Client: The site on archaeal small ribosomal subunit protein eS24 features a loop proline right after a tyrosine. I have an antibody Fv against it.

Target: MNLEILDVRENNLIGRKEVRFRVLHEGRPTPTIESVKKALSAKLSSPLDSTIVVGLWSESGRPVTNGYARIYPSRKEAEFYEPEHTLRLNLPKEERAKALEELKRIRTERKAARRR

Starting Fv: VH: QVQLTESGPGLVAPSQSLSITCTVSGFSDTWHYDHWVRQPPGKGLEWLVVITLFGTESYNSALKSRLSISKDNSKSQVFLKMNSLQTDDTAMYYCARTFSMDYWGQGTTLTVSS VL: DIELTQSPATLSVTPGDSVSLSCRASQSVYMSLHWYQQKSHESPRLLIKYADFLESGIPSRFSGSGSGTDFTLSINSVETEDFGMYFCQQSVSYPYTFGGGTKLEIK

This is the structural model for those sequences.
Amino acid sequence: MNLEILDVRENNLIGRKEVRFRVLHEGRPTPTIESVKKALSAKLSSPLDSTIVVGLWSESGRPVTNGYARIYPSRKEAEFYEPEHTLRLNLPKEERAKALEELKRIRTERKAARRR
Amino acid sequence: QVQLTESGPGLVAPSQSLSITCTVSGFSDTWHYDHWVRQPPGKGLEWLVVITLFGTESYNSALKSRLSISKDNSKSQVFLKMNSLQTDDTAMYYCARTFSMDYWGQGTTLTVSS
Amino acid sequence: DIELTQSPATLSVTPGDSVSLSCRASQSVYMSLHWYQQKSHESPRLLIKYADFLESGIPSRFSGSGSGTDFTLSINSVETEDFGMYFCQQSVSYPYTFGGGTKLEIK
Repeated sequence: MNLEILDVRENNLIGRKEVRFRVLHEGRPTPTIESVKKALSAKLSSPLDSTIVVGLWSESGRPVTNGYARIYPSRKEAEFYEPEHTLRLNLPKEERAKALEELKRIRTERKAARRR
Repeated sequence: QVQLTESGPGLVAPSQSLSITCTVSGFSDTWHYDHWVRQPPGKGLEWLVVITLFGTESYNSALKSRLSISKDNSKSQVFLKMNSLQTDDTAMYYCARTFSMDYWGQGTTLTVSS
Repeated sequence: DIELTQSPATLSVTPGDSVSLSCRASQSVYMSLHWYQQKSHESPRLLIKYADFLESGIPSRFSGSGSGTDFTLSINSVETEDFGMYFCQQSVSYPYTFGGGTKLEIK
């Protein structure tokens, strides 16, 4: 993976780094969040579970994907500041499946409770 | 160029306390993790503790009752203190910087002997 | 604590051989597994971070693979400067732990 860091800003009020980057992926598919998290964590020497990819945006007709990530000192801070859906998208593939099943169960229980 | 240098007492008697200083130079990122790791002679590596810029400390639970870490950001120094030393605390003590321990000091030897 | 088991304990090879060193974790460490080299009387040197990411300045004959519980460090065409100790380390949960090491020595 050819990942280039474009900008790193330190937000000391919240205690996070805000990172803009791009991926050059000539002859390869658009990178996954999982692969990007690993590359960012390696390049910036940050914890994998608190390196949160917020978004990836592919350029039409080019092997270039732009991205934005937020990096926290630990998972605890990431869980405090990040929306649940962003955290869920950043989970390993297997853990995402478990999280979706649990959310589905909760919704079913809430619907059943309202009928009572 | 990033340099880490440990300094300590060298030889101490059992039951005494250790105080080691890590001095860091050439590191421009203000957001960092500082680790202490030790290695007994001829043996493997044992992670002891980490502190972040924001002061979050995480200890090896087996040693937590005897360890403390602190830092002075104005002097770029990180401190390790260990109480109630025993002969099996004899080791090389290293400081290392960033989360994945990209930079290591040369180490300082501690010998605990009566 | 997550235990990391390295095998073999000692690996004797001739320069030019290709080798693989194993690290197994007692539970999943996902991709948070790092490899270090330590030569006699030197500090550890980071080789590979996050299972397969080669650290800047490390020769391309080194590579890493694996995820979860099984990891491999590979050295393609061992050079005389590669002899020494190799350690794996996990950074998924406290305390961070190192494997017991593999000694790479000349045959």

Consultant: All structures and outcomes here are a model's predictions, plausible but unmeasured. Numbering runs sequentially along each chain. HC and LC mark heavy and light chain residues, and unmarked ones are the target's. The template is the best design so far.

Client: HC D29 pairs with K17, HC Y33 touches P47 and P73, LC Y30 meets P92 and E95, and LC Y50 lies against the K38 helix. Is HC D29N+Y33V with LC Y30W+Y50M a predicted improvement?

Consultant: No, a large step backward, with no reliable pose. Several polar and ring contacts change together, so no single swap takes the blame.

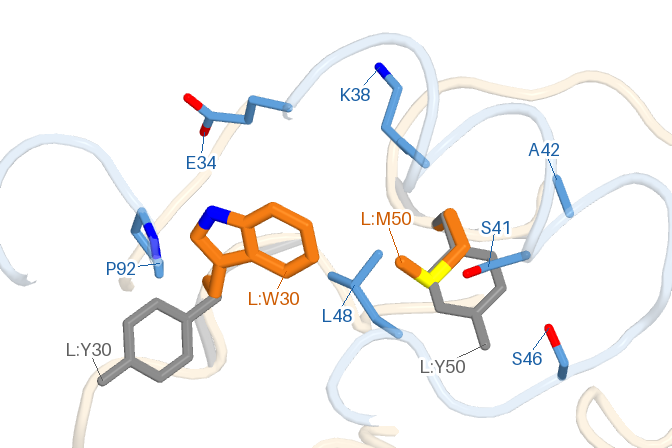
LC Y50M and Y30W overlaid on the template's pose near K38 and P92, with old side chains gray, new ones orange and target residues blue. The close-ups each come from a single predicted structure, whose polar contacts are dashed; the text counts only contacts that most of the models share.

Client: Framework residue LC K49 rests on A42 and hydrogen-bonds to its backbone. Briefly: LC K49M and predicted binding?

Consultant: Impairs it severely, leaving the placement uncertain. Methionine has similar reach but cannot donate that bond, which probably matters.

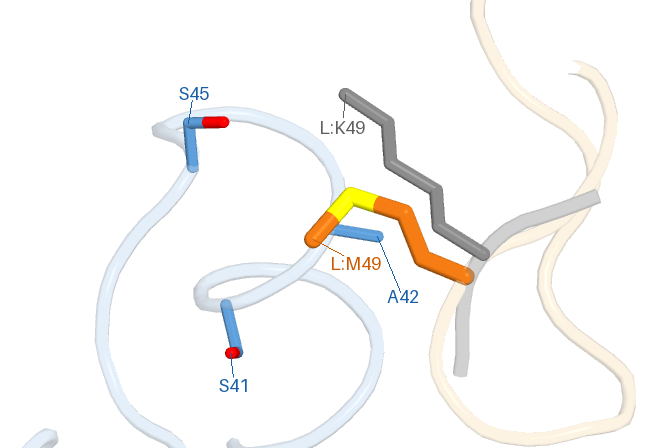
LC K49M beside S41, A42 and S45.

Client: HC F54 covers G15 and P73. Does the modelled Fv bind better with HC F54R?

Consultant: No, about the same, so the template stays. Arginine covers both residues too, suggesting that an aromatic ring is optional here.

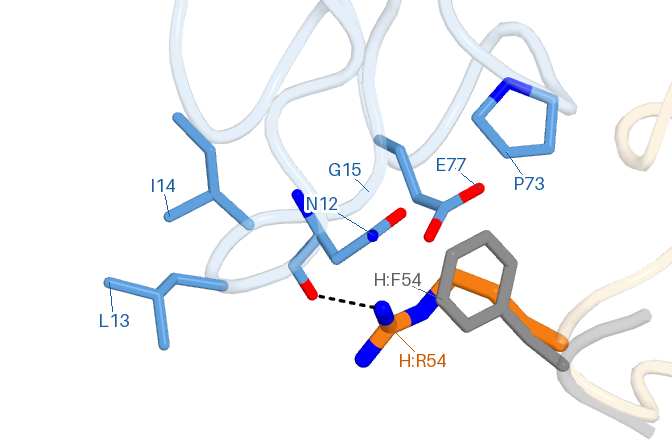
HC F54R near G15 and P73.

Client: HC F99 and HC S100 hydrogen-bond to S45. Should I expect HC F54L+F99W+S100F with LC Y50R, also replacing the rings at G15 and K38, to boost binding?

Consultant: No, expect a steep decline. This candidate finds no convincing pose. Crowding around S45 is one possible cause.

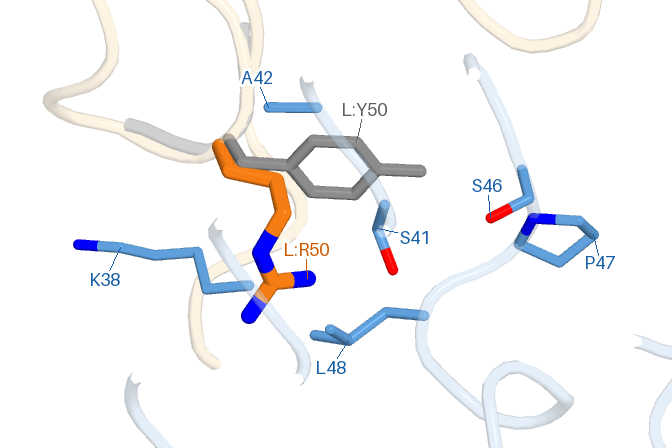
LC Y50R overlaid on the template's pose near K38, S41 and A42.

Client: HC W31 spans E10, G15 to K17, and I71 to P73. Does HC D29L+W31F, also changing K17's partner, improve predicted binding, or is it a liability?

Consultant: It's a major liability, with no trustworthy pose. Leucine cannot form the salt bridge and the ring shrinks, but these effects aren't separated.

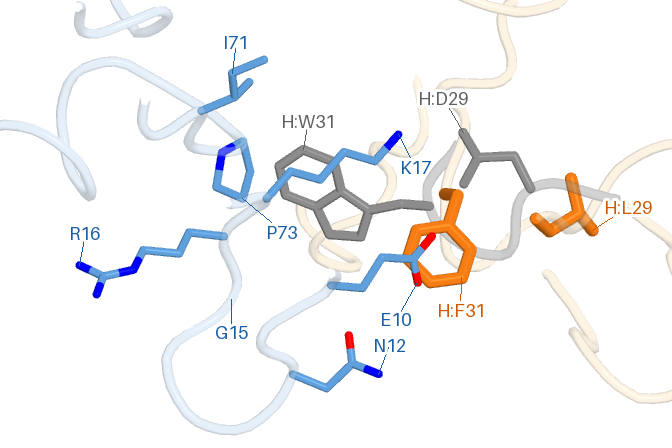
HC W31F and D29L overlaid on the template's pose near E10, K17 and P73.

Client: HC S100 holds S45 through both backbone and side chain. Is HC S100Y alone harmful or helpful to the modelled complex?

Consultant: Very harmful; the docking becomes uncertain. Tyrosine's hydroxyl sits beyond a bulky ring, probably ill suited to such close quarters.

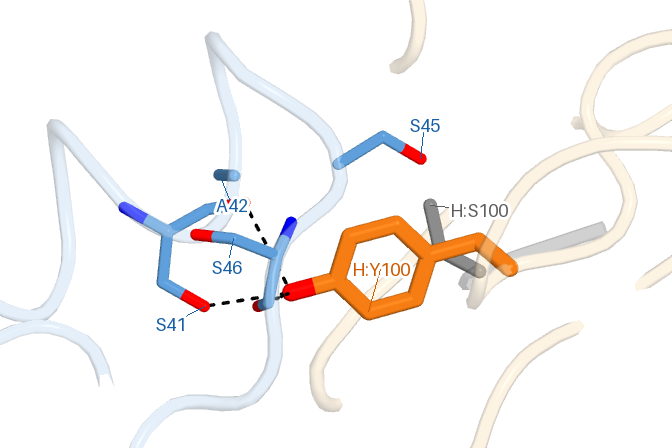
HC S100Y near S45 and S46.

Client: HC Y33 hydrogen-bonds to the P73 backbone, and HC D102 to S45. Is HC Y33N+D102E predicted to beat the template?

Consultant: No, a big step backward, without a dependable pose. Losing the ring or lengthening the acid could each disturb the fit.

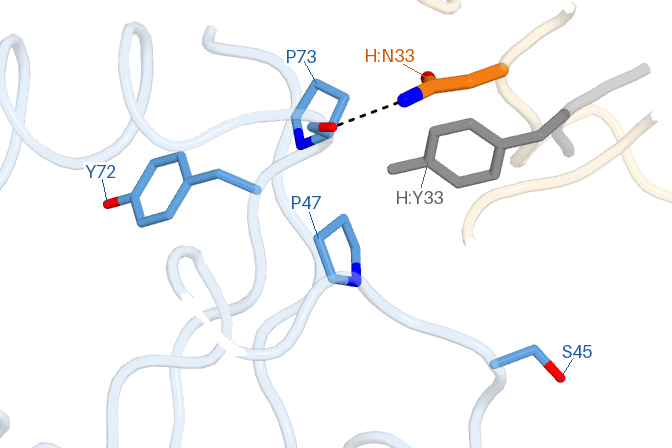
HC Y33N near P47 and P73.

Client: HC T30 hydrogen-bonds to E10, while HC F99 sits against S46 and P47. Briefly: HC T30G+F99Y and predicted binding?

Consultant: Impairs it greatly, and no clear pose emerges. Glycine may loosen CDR-H1, or the added hydroxyl may fit poorly.

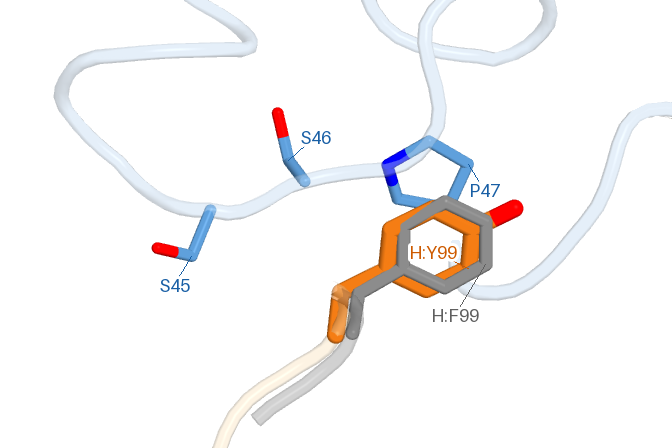
HC F99Y beside S45, S46 and P47.

Client: LC S32 grazes L48, and LC Y50 hydrogen-bonds to the S46 backbone. Is modelled binding better with LC S32T+Y50F plus HC Y33N+F54M, replacing two rings on P73?

Consultant: No, far worse. LC F50 loses S46 and L48. HC N33 keeps the backbone bond but loses its proline packing, and HC M54 covers only G15. HC T98 and HC S100 release S45, though LC K49 picks it up. These combined losses probably explain the fall.

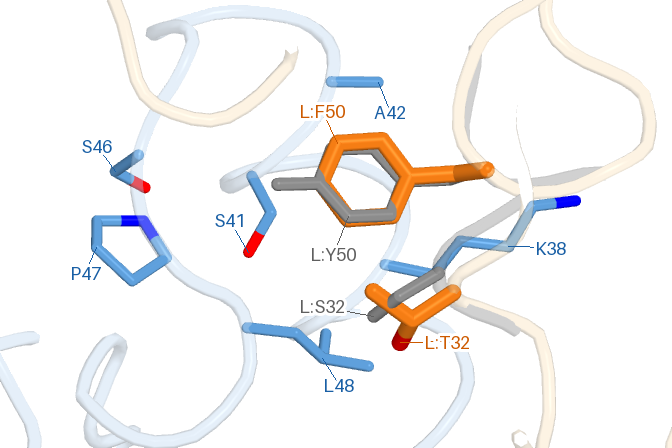
LC Y50F and S32T near K38, S46 and L48.

Client: Should I expect a boost from HC F54L+S100T with LC S32A+Y50K, altering contacts to G15, S45, L48 and the K38 helix?

Consultant: No, expect a sharp decline and no credible pose. Lysine near K38 could be repelled, but the cause isn't isolated.

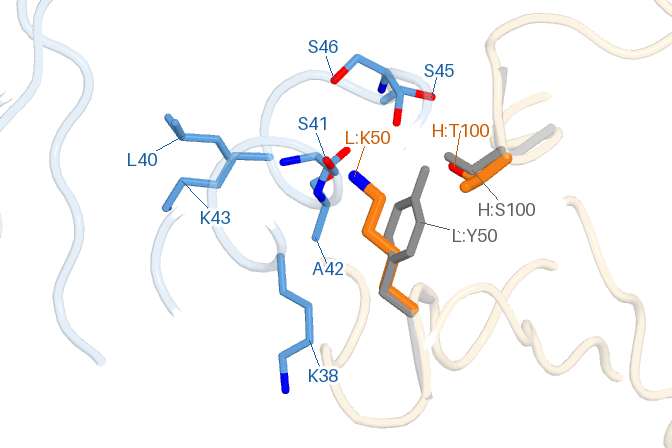
LC Y50K and HC S100T overlaid on the template's pose near K38 and S45.

Client: Does HC T30Y, changing that hydrogen-bond partner of E10, improve predicted binding, or is it a liability?

Consultant: It's a liability. Tyrosine leans on E10 without the bond, while HC F54 gains contact with N12. A small polar side chain seems to suit this acid better.

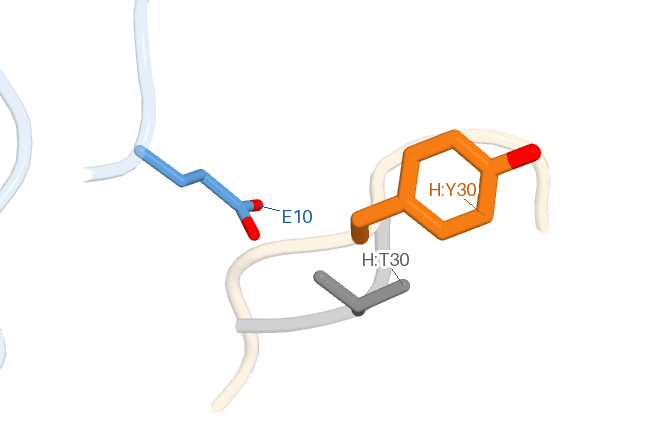
HC T30Y beside E10.

Client: HC L53, in CDR-H2, has no consistent target contact. Is HC L53P harmful or helpful in the prediction?

Consultant: Helpful, and it becomes the template. Proline only brushes P73, while the K17 salt bridge, the HC T30 bond to E10 and HC W31's packing on I71 drop out. The contacts don't explain the gain; perhaps the loop stiffens.

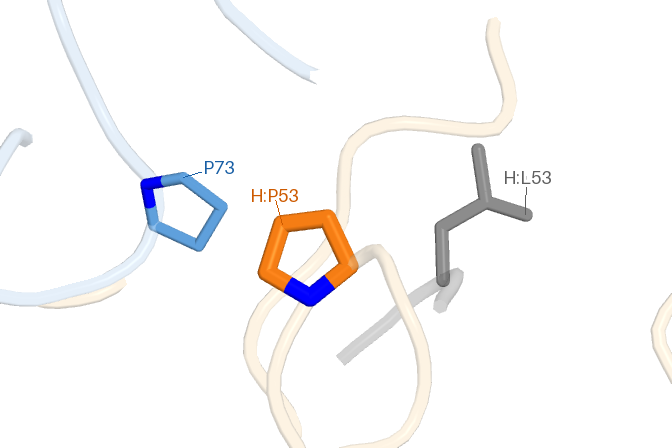
HC L53P near P73.

Client: HC D29 now just sits near the like-charged E10, and LC V92 makes no lasting contact. Is HC D29E with LC V92K a predicted improvement?

Consultant: Yes, an improvement, and both carry forward. Glutamate restores the K17 salt bridge, plausibly through longer reach, while lysine grazes the acids D49 and E95. HC T30 regains E10, and LC Y30 trades E95 for E34. Neither swap earns sole credit.

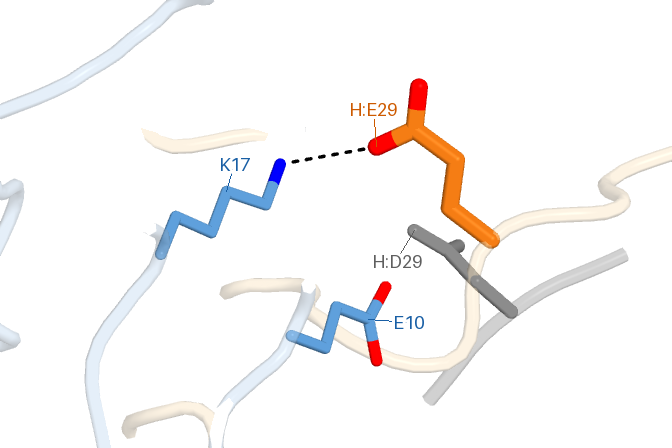
HC D29E near E10 and K17.

Client: HC W31 and HC Y33 both touch P73, HC T52 has no stable contact, and HC S100 holds S45. Briefly: HC W31F+Y33F+T52L+S100T and predicted binding?

Consultant: Improves it, giving a new template. HC F31 keeps most of the packing and adds a backbone bond to E10. HC F33 covers both prolines without its hydroxyl, and HC L52 and HC P53 settle against P73. HC T100 retains a bond to S45, though HC T98 and HC F99 lose theirs.

A snugger nonpolar cover over P73 may be the reason. HC W31F and S100T also appear in poorer candidates, so their effect seems to depend on the accompanying swaps.

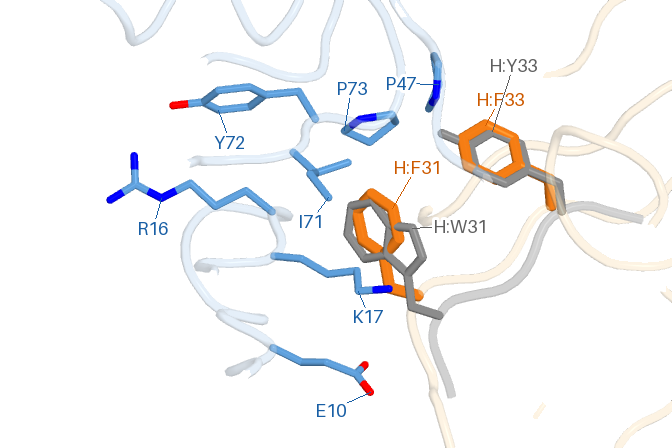
HC W31F and Y33F near K17, P47 and P73.

Client: HC F31 lies over K17 and P73, HC F54 on G15, HC F99 on P47, and LC Y50 along the helix. Does the modelled Fv bind better with HC F31I+F54L+F99Y and LC Y50K?

Consultant: No, far worse, with no settled pose. Losing several flat packing surfaces together may be too much.

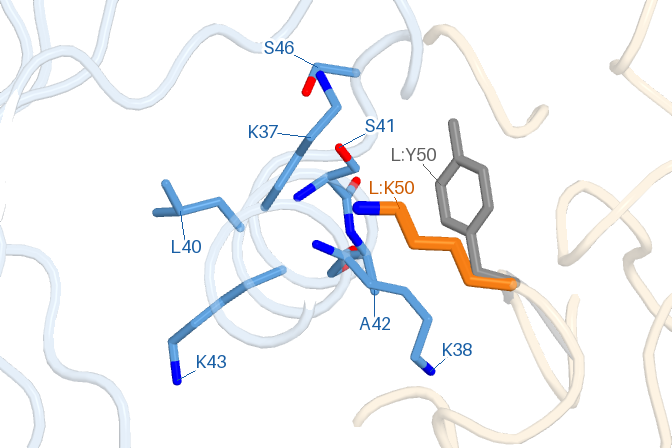
LC Y50K overlaid on the template's pose near K38, S41 and A42.

Client: Which design is best overall?

Consultant: The one carrying HC D29E+W31F+Y33F+T52L+L53P+S100T and LC V92K. It is predicted to bind far better than the start, with a confidently modelled interface.

Final Fv: VH: QVQLTESGPGLVAPSQSLSITCTVSGFSETFHFDHWVRQPPGKGLEWLVVILPFGTESYNSALKSRLSISKDNSKSQVFLKMNSLQTDDTAMYYCARTFTMDYWGQGTTLTVSS VL: DIELTQSPATLSVTPGDSVSLSCRASQSVYMSLHWYQQKSHESPRLLIKYADFLESGIPSRFSGSGSGTDFTLSINSVETEDFGMYFCQQSKSYPYTFGGGTKLEIK

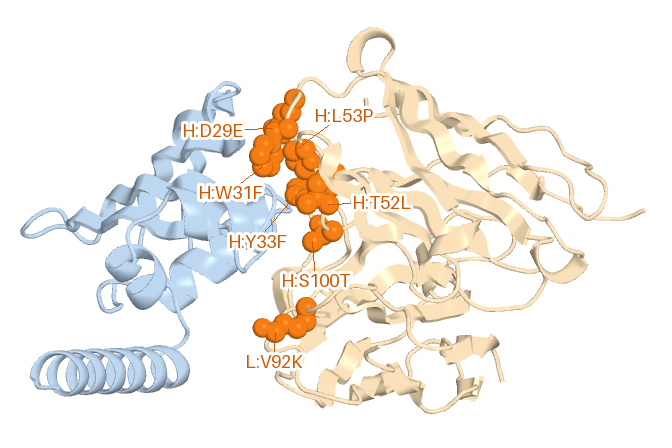
The final complex, with the target pale blue, the binder pale orange and side chains differing from the start as orange spheres.

Client: What does this target want?

Consultant: The predictions favor nonpolar cover around P73 and P47: aromatic rings at HC 31, 33 and 99, supported by HC L52 and HC P53. HC 54 accepts phenylalanine or arginine. K17 suits an acid at HC 29, and E10 a threonine at HC 30. S45 prefers a small hydroxyl side chain at HC 100, alongside HC D102.

On the helix, they favor LC K49 bonding to A42, LC D52 pairing with K38, and tyrosine at LC 50, although that position never changes alone. They argue against bulky rings at HC 30 or HC 100, and against removing the hydrogen-bond donor at LC 49.